# Fitting a minibinder to a Pop8-like protein

A tryptophan on a helix is the landmark of this site on the ribonucleases P/MRP subunit Pop8-like domain-containing protein of Arctia plantaginis. Its indole offers both a broad face for packing and an NH for hydrogen bonding, beside a largely hydrophobic patch.

Target sequence: MSSQYYYLDIETSTELNALTVRRSIEVAAKSIFGECGAAELNVDVLRSEGRRALLRVHEEKLRKLWAALTLAASELRVLKHSPSLQALI

Starting minibinder, 88 residues: NKKKKKKKLKEYRKILRRLLRFFRKKIKKMAKEVKKEQGEEVEDEEYTEEEFIELVEYVKENANLSENDQAAFDVVLDILEEALEAAQ

Backbone model:
């Protein structure tokens, strides 16, 4: 079964390392969807440098991740997303 | 199975409670800005599921939402509608 990835370009409010970004995503997703719902997102943090982070998520989870970050992750702001990693770099 | 149905309803209520907690401040702020033109006040003490849906729809129709906020509000409405259907 194939699934397309989407990549999200994230701005952070301060310099955050990848572990802190991952924890912020997990807290936000748990707050809205609970532990099981958050675990189903399977978000990868591919890069975190300075005040920018790059995430990867399956296409079918993009809407939920986008909503969780917007509603509950005050340190993270979605700048854009794309199925093409090159479009974001 | 009554047990499965009861578990589903319990999960949806948890999601609604979380949404009300995190979304209340954001929605209240947006609604207050919109209602200032009309001289109305926004109630923020209690939200039934229907009142919260109405408030989200009000903000969506009357505020100039960013692309991020519009995407988030659509997901919130989908979840709220599923929760109401599950509660029937």
């Amino acid at each position: 079964m194939s699934s397309q990835y989407y990549y999200l370009d994230i701005e952070t409010s301060t310099e955050l390392n990848a572990l802190t970004v991952r924890r912020s995503i997990e807290v936000a997703a748990k707050s809205i969807f609970g532990e099981c719902g958050a675990a189903e997102l399977n978000v990868d943090v591919l890069r975190s440098e300075g005040r920018r982070a790059l995430l990867r998520v399956h296409e079918e989870k993009l809407r939920k991740l986008w909503a969780a970050l917007t509603l509950a992750a005050s340190e993270l702001r979605v700048l854009k997303h794309s199925p093409s990693l090159q479009a974001l770099i | 199975n009554k047990k499965k149905k009861k578990k589903k309803l319990k999960e949806y209520r948890k999601i609604l409670r979380r949404l009300l907690r995190f979304f209340r401040k954001k929605i209240k702020k947006m609604a207050k800005e919109v209602k200032k033109e009309q001289g109305e006040e926004v109630e923020d003490e209690e939200y039934t599921e229907e009142e919260f849906i109405e408030l989200v729809e009000y903000v969506k129709e009357n505020a100039n939402l960013s692309e991020n906020d519009q995407a988030a509000f659509d997901v919130v409405l989908d979840i709220l509608e599923e929760a109401l259907e599950a509660a029937q």

None of these binders has been made or assayed; all structures and effects on binding are predictions.

At the start, the binder's first helix lies against target Ser31, Ile32, Leu71 and Ala72, while its third follows target Arg63, Trp66, Ala67 and Thr70. Each mutant is compared with the parent sequence, the best design up to that point. All mutations are in the binder, and target residues are marked as such.

## Tyrosine in place of Phe22, leucine in place of Ala71

Phe22, in the first helix, rests against target Ser31 and Ala72; Ala71, in the third, meets target Trp66. Enlarging both is predicted to impair binding. The mutant has no reliably modelled position on the target. Crowding is plausible, but either mutation could be responsible.

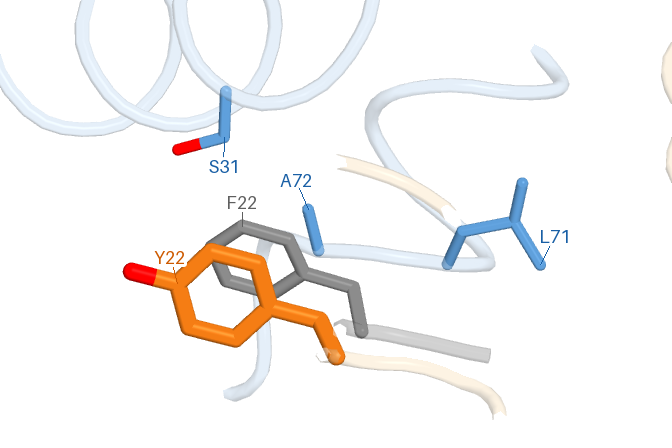
Tyrosine (orange) in place of Phe22 (gray), overlaid on the parent pose, with target Ser31, Leu71 and Ala72 in blue. Each close-up shows one of several predicted models, with close polar atoms joined by dashes; the description keeps to bonds found in a majority of the models.

## Aspartate in place of Asn68

Asn68, in the third helix, touches target Thr70 and hydrogen-bonds to target Trp66 and the target's Val78 backbone. The aspartate mutant is expected to be a weaker binder, and its placement is uncertain. Aspartate keeps the shape but adds charge and cannot donate a hydrogen bond, which suggests that the amide NH2 matters.

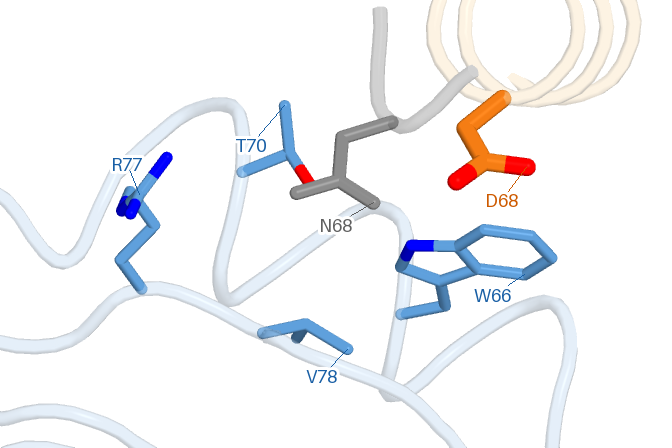
Aspartate in place of Asn68, overlaid on the parent pose beside target Trp66, Thr70 and Val78.

## Valine in place of Ala71, leucine in place of Ala86

Ala71 offers only a methyl group to target Trp66, and Ala86, farther along the third helix, has no lasting target contact. Together these mutations are predicted to improve binding, and both enter the parent sequence. Val71 stays against the indole and Leu86 remains outside the interface. Fuller coverage of the ring is the likelier explanation, although valine is not examined alone.

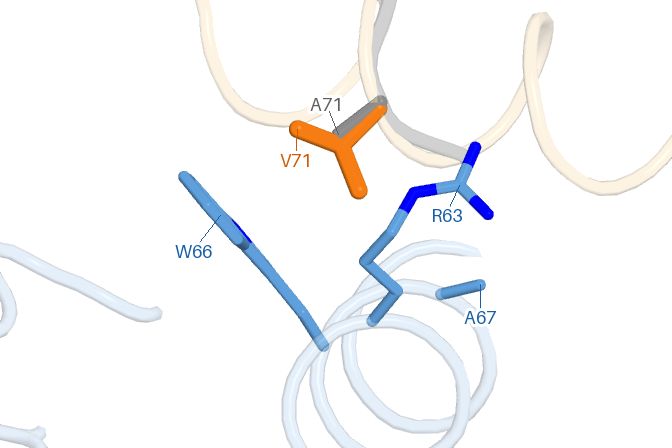
Valine in place of Ala71, with target Arg63, Trp66 and Ala67.

## Tyrosine in place of Phe22, threonine in place of Asn68

Phe22 now contacts target Ser31, Ile32 and Ala72, while Asn68 links target Trp66 and Val78. A much weaker binder is expected from this pair, and no convincing complex emerges. Threonine is probably too short to reproduce that link, and the tyrosine hydroxyl may add its own cost.

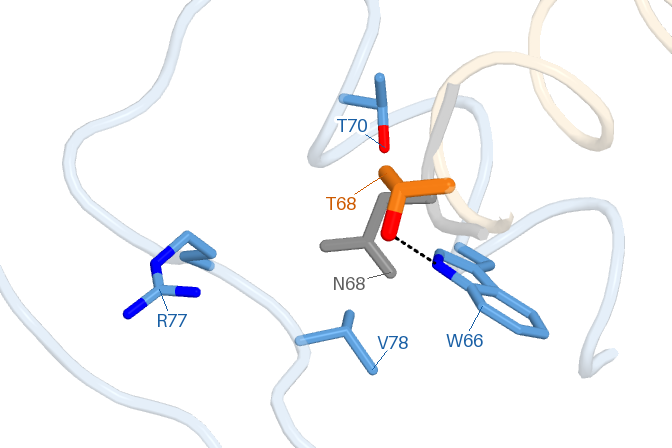
Threonine in place of Asn68, near target Trp66, Thr70 and Val78.

## Tyrosine in place of Phe23, asparagine in place of Asp78

Phe23, in the first helix, leans on target Leu71; Asp78, in the third, forms a salt bridge with target Arg63. The mutations are predicted to impair binding. Tyr23 keeps its partner, but neutral Asn78 loses the bridge, and Phe22 leaves target Ala72. Asp74 takes over the arginine, Val75 reaches target Phe33 and Val76 reaches target Leu71, apparently without making up the difference.

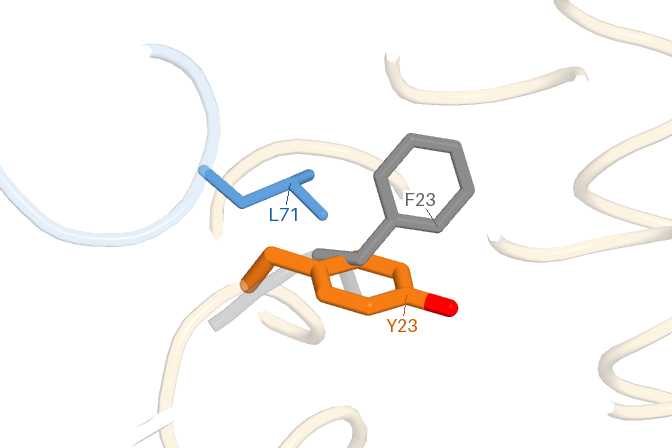
Tyrosine in place of Phe23, beside target Leu71.

## Methionine in place of Ile15, lysine in place of Phe23

Along the first helix, Ile15 touches target Phe33 and Phe23 touches target Leu71. This mutant is expected to be a weaker binder. Both contacts survive, and Met15 also reaches target Ile32, but Arg18 stops packing there. That loss, or lysine's charge beside a leucine, could explain the result.

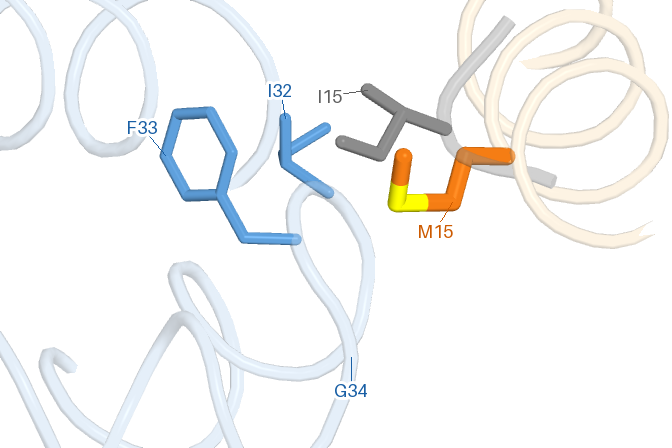
Methionine in place of Ile15, with target Ile32, Phe33 and Gly34.

## Glutamate in place of Lys60

Lys60 sits in the second helix, without a persistent partner on the target. Reversing its charge is predicted to improve binding, and the mutation is carried forward. Glu60 also stays off the target, yet Arg18 gains a hydrogen bond to the backbone of target Ile32, while Phe23 eases away from target Leu71. The effect is presumably indirect, perhaps through charge balance or the way the helices settle.

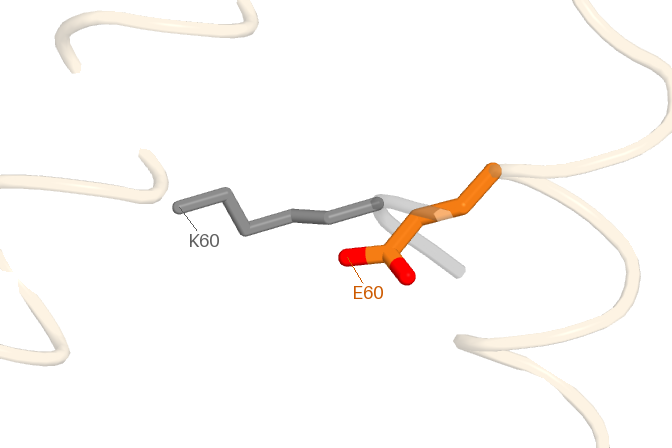
Glutamate in place of Lys60, with no target residue near enough to show.

## Alanine in place of Ile15, tyrosine in place of Arg18, glutamate in place of Asp69

Ile15 meets target Phe33, Arg18 both lies against and hydrogen-bonds to target Ile32, and Asp69 grazes target Thr70. The combination is predicted to impair binding severely, leaving no dependable pose. Shortening residue 15 and removing the guanidinium could loosen the first helix's hold, though the three effects cannot be separated.

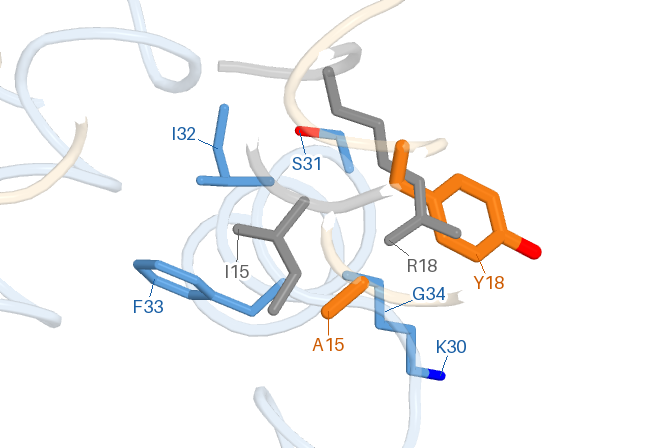
Tyrosine in place of Arg18 and alanine in place of Ile15, near target Ser31, Ile32 and Phe33.

## Methionine in place of Ile15, aspartate in place of Arg18

Ile15 and Arg18 hold the adjacent target residues Phe33 and Ile32, respectively. With methionine and aspartate there, the design is expected to be a far weaker binder. Met15 still meets the phenylalanine, but Asp18 makes no sustained contact. Suspicion therefore falls on the aspartate, which lacks arginine's reach and cannot donate to a backbone carbonyl.

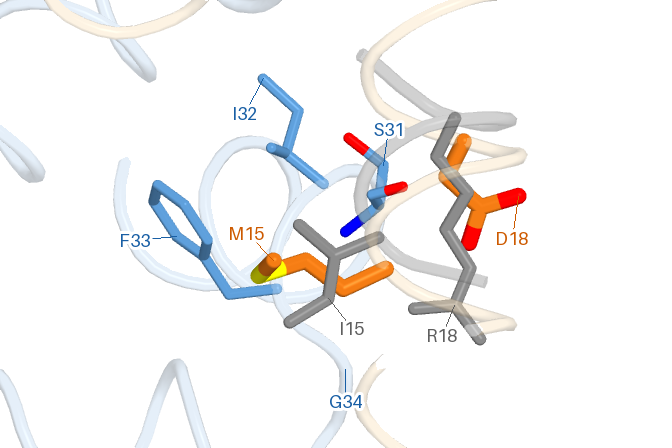
Aspartate in place of Arg18 and methionine in place of Ile15, with target Ile32 and Phe33.

## Methionine in place of Leu19, leucine in place of Phe23

Leu19 sits against target Ile32; one turn along, Phe23 now only brushes target Leu71. A stronger binder is expected, and both mutations join the parent sequence. Met19 spans target Ile32 and Leu71, and Leu23 settles against the latter. Flexible aliphatic chains seem to fit this patch well, with the credit belonging to the pair.

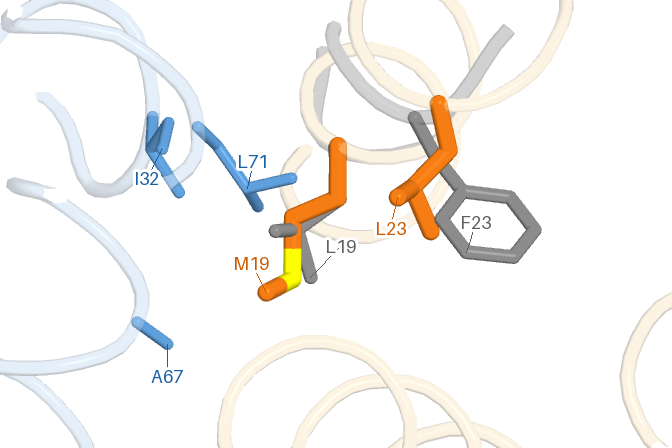
Methionine in place of Leu19 and leucine in place of Phe23, with target Ile32, Ala67 and Leu71.

## Glutamate in place of Tyr12, leucine in place of Phe52, aspartate in place of Asn68

Tyr12 and Phe52, in the first and second helices, have no regular target partners, whereas Asn68 bonds to target Trp66 and Val78. Predicted binding is essentially unchanged, so the parent sequence stays. Asp68 retains target Trp66 and Thr70 but loses the backbone bond. Val71 gains target Arg63, and binder Ala72 loses target Thr70. The other mutations may offset a cost of aspartate, though the contacts do not establish how.

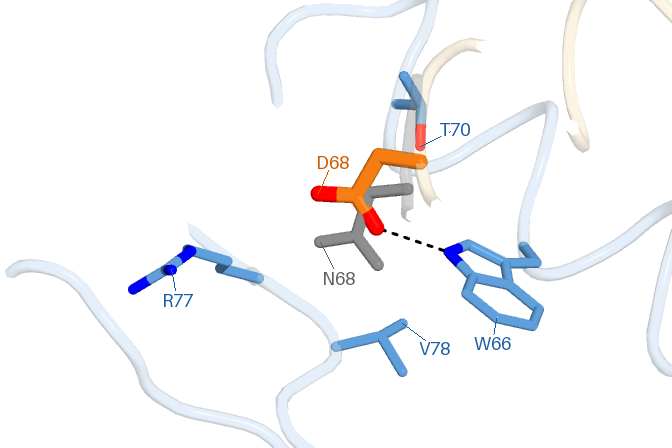
Aspartate in place of Asn68, among target Trp66, Thr70, Arg77 and Val78.

## Aspartate in place of Asn68, asparagine in place of Asp69

This swaps the amide of Asn68, bonded to target Trp66 and Val78, with the carboxylate of Asp69, which skims target Thr70. The exchange is predicted to impair binding. Asp68 again lacks the backbone bond, and Asn69 remains peripheral. Since net charge is conserved, the amide's exact position appears to count.

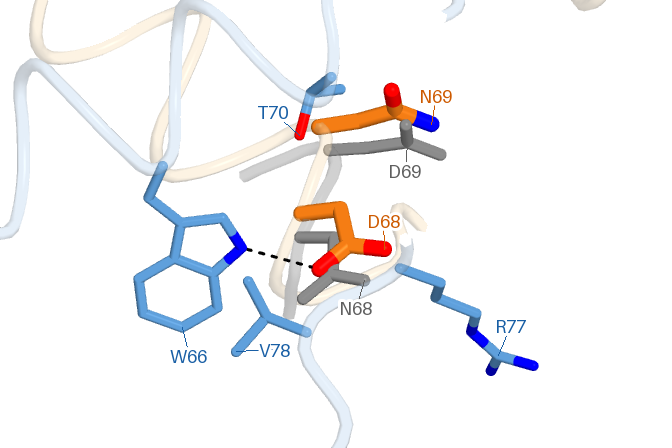
Aspartate in place of Asn68 and asparagine in place of Asp69, near target Trp66, Thr70 and Val78.

## Leucine in place of Met19, glutamate in place of Asn68

Met19 covers target Ile32 and Leu71, and Asn68 engages target Trp66, Thr70 and Val78. The mutant is expected to be a much weaker binder and cannot be placed with confidence. Glutamate is longer than asparagine and is no donor, while returning to leucine may sacrifice methionine's reach.

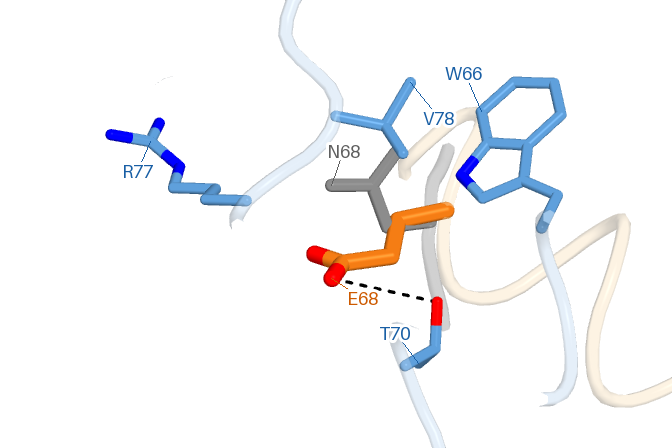
Glutamate in place of Asn68, beside target Trp66, Thr70 and Val78.

## Lysine in place of Tyr47, proline in place of Thr48, isoleucine in place of Val76

Tyr47 and Thr48 lie in a loop and Val76 in the third helix; none consistently touches the target. These mutations are predicted to improve binding, and all three pass into the parent sequence. Ile76 just reaches target Leu71, and the loop stays clear. So light a contact explains little; proline may also help by stiffening the loop.

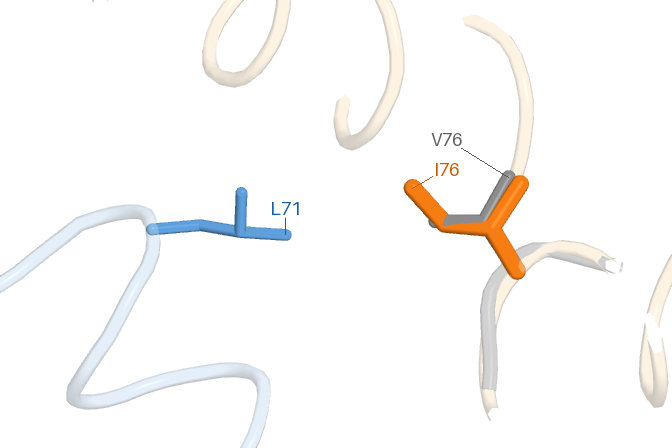
Isoleucine in place of Val76, with target Leu71.

## Alanine in place of Lys26, arginine in place of Val71, glutamine in place of Asp78

Lys26, in the first helix, grazes target Thr70, Val71 rests on target Trp66, and Asp78 pairs with target Arg63. The prediction is for greatly impaired binding, with no trustworthy pose. A bulky cation near the target's arginine, combined with removal of that arginine's acidic partner, is a plausible cause.

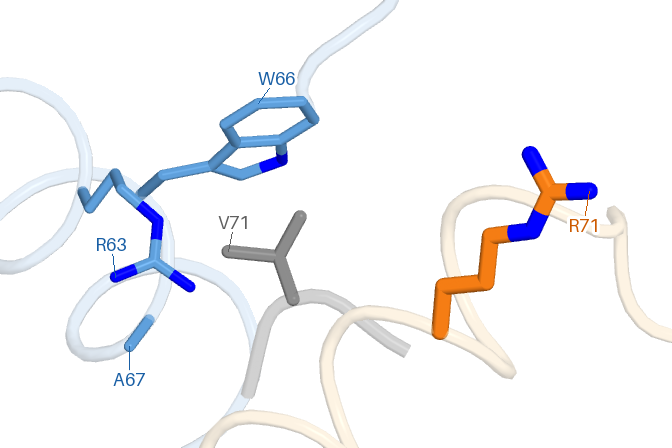
Arginine in place of Val71, overlaid on the parent pose with target Arg63, Trp66 and Ala67.

## Lysine in place of Phe22

Phe22 lies across target Ser31, Ile32, Leu71 and Ala72. The lysine mutant is expected to bind about as well as the parent sequence, and is not adopted. Lys22 touches the same residues, suggesting that its methylene chain can stand in for the ring and that aromaticity is dispensable here.

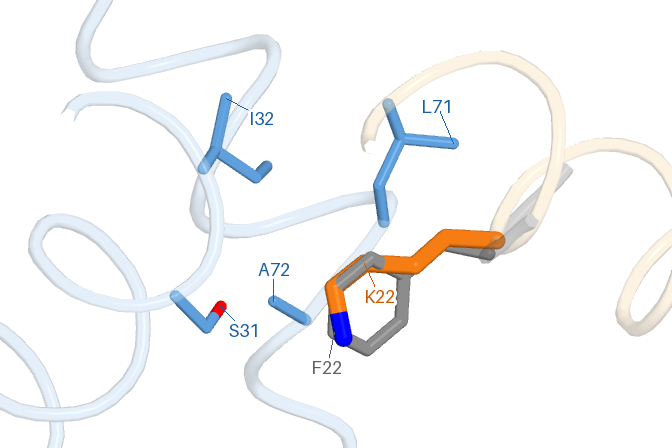
Lysine in place of Phe22, with target Ser31, Ile32, Leu71 and Ala72.

## Aspartate in place of Asn68 in the current parent sequence

Asn68 still touches target Thr70 and bonds to target Trp66 and Val78. On its own in this background, aspartate is predicted to impair binding. Of those contacts only the bond to the target's Val78 backbone disappears, which supports the idea that a carbonyl there needs a donor.

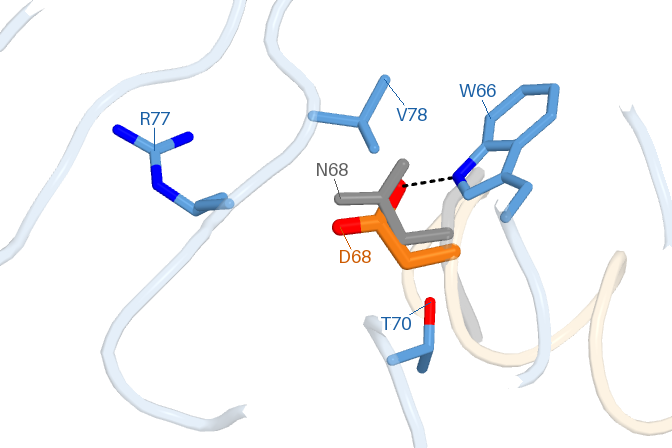
Aspartate in place of Asn68, with target Trp66, Thr70 and Val78.

## Leucine in place of Ile15, glutamate in place of Arg18, serine in place of Asn68

Ile15 contacts target Phe33, while Arg18 and Asn68 bond to the target backbone at Ile32 and Val78, respectively. A far weaker binder is expected, without a well-defined complex. Glutamate cannot donate and serine is short, so both backbone bonds are probably lost; leucine's share is unknown.

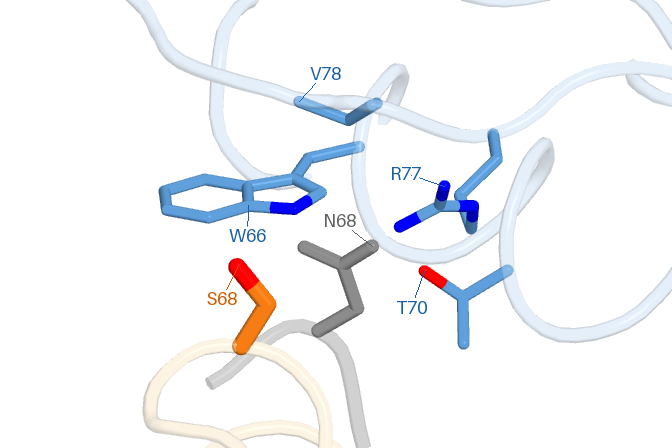
Serine in place of Asn68, overlaid on the parent pose near target Trp66, Thr70 and Val78.

## What the target asks of a binder

The best design is the parent sequence carrying Met19, Leu23, Lys47, Pro48, Glu60, Val71, Ile76 and Leu86. It is expected to be a far stronger binder than the starting design, and its interface is modelled with confidence.

Final sequence: NKKKKKKKLKEYRKILRRMLRFLRKKIKKMAKEVKKEQGEEVEDEEKPEEEFIELVEYVEENANLSENDQVAFDVILDILEEALELAQ

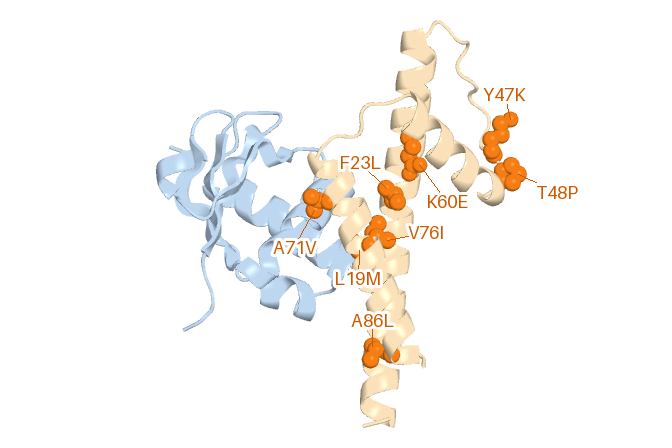
The whole final complex, with the target pale blue, the binder pale orange and side chains that differ from the start as orange spheres.

The predictions favor two side chains that hydrogen-bond to the target's backbone: Arg18 at target Ile32, and Asn68 at target Val78, with a further bond to target Trp66. The case for asparagine is cleaner, because arginine is only ever replaced alongside other mutations.

They also favor close nonpolar packing. On the first helix, Ile15 meets target Phe33, and Met19 and Leu23 together cover target Ile32 and Leu71; position 22 accepts phenylalanine or lysine's long chain. On the third, Glu67 and Val71 lie against target Trp66, compact Ala72 and Val75 fit around target Ala67, and Asp78 supplies an acid for target Arg63. Positions outside the interface deserve attention too, as Glu60 shows.

The predictions argue against acidic or shorter residues at 68, and against acids or tyrosine at 18. Tyrosine at 22, tyrosine or lysine at 23, arginine at 71 and neutral amides at 78 also call for caution, although each appears only in combination with other mutations.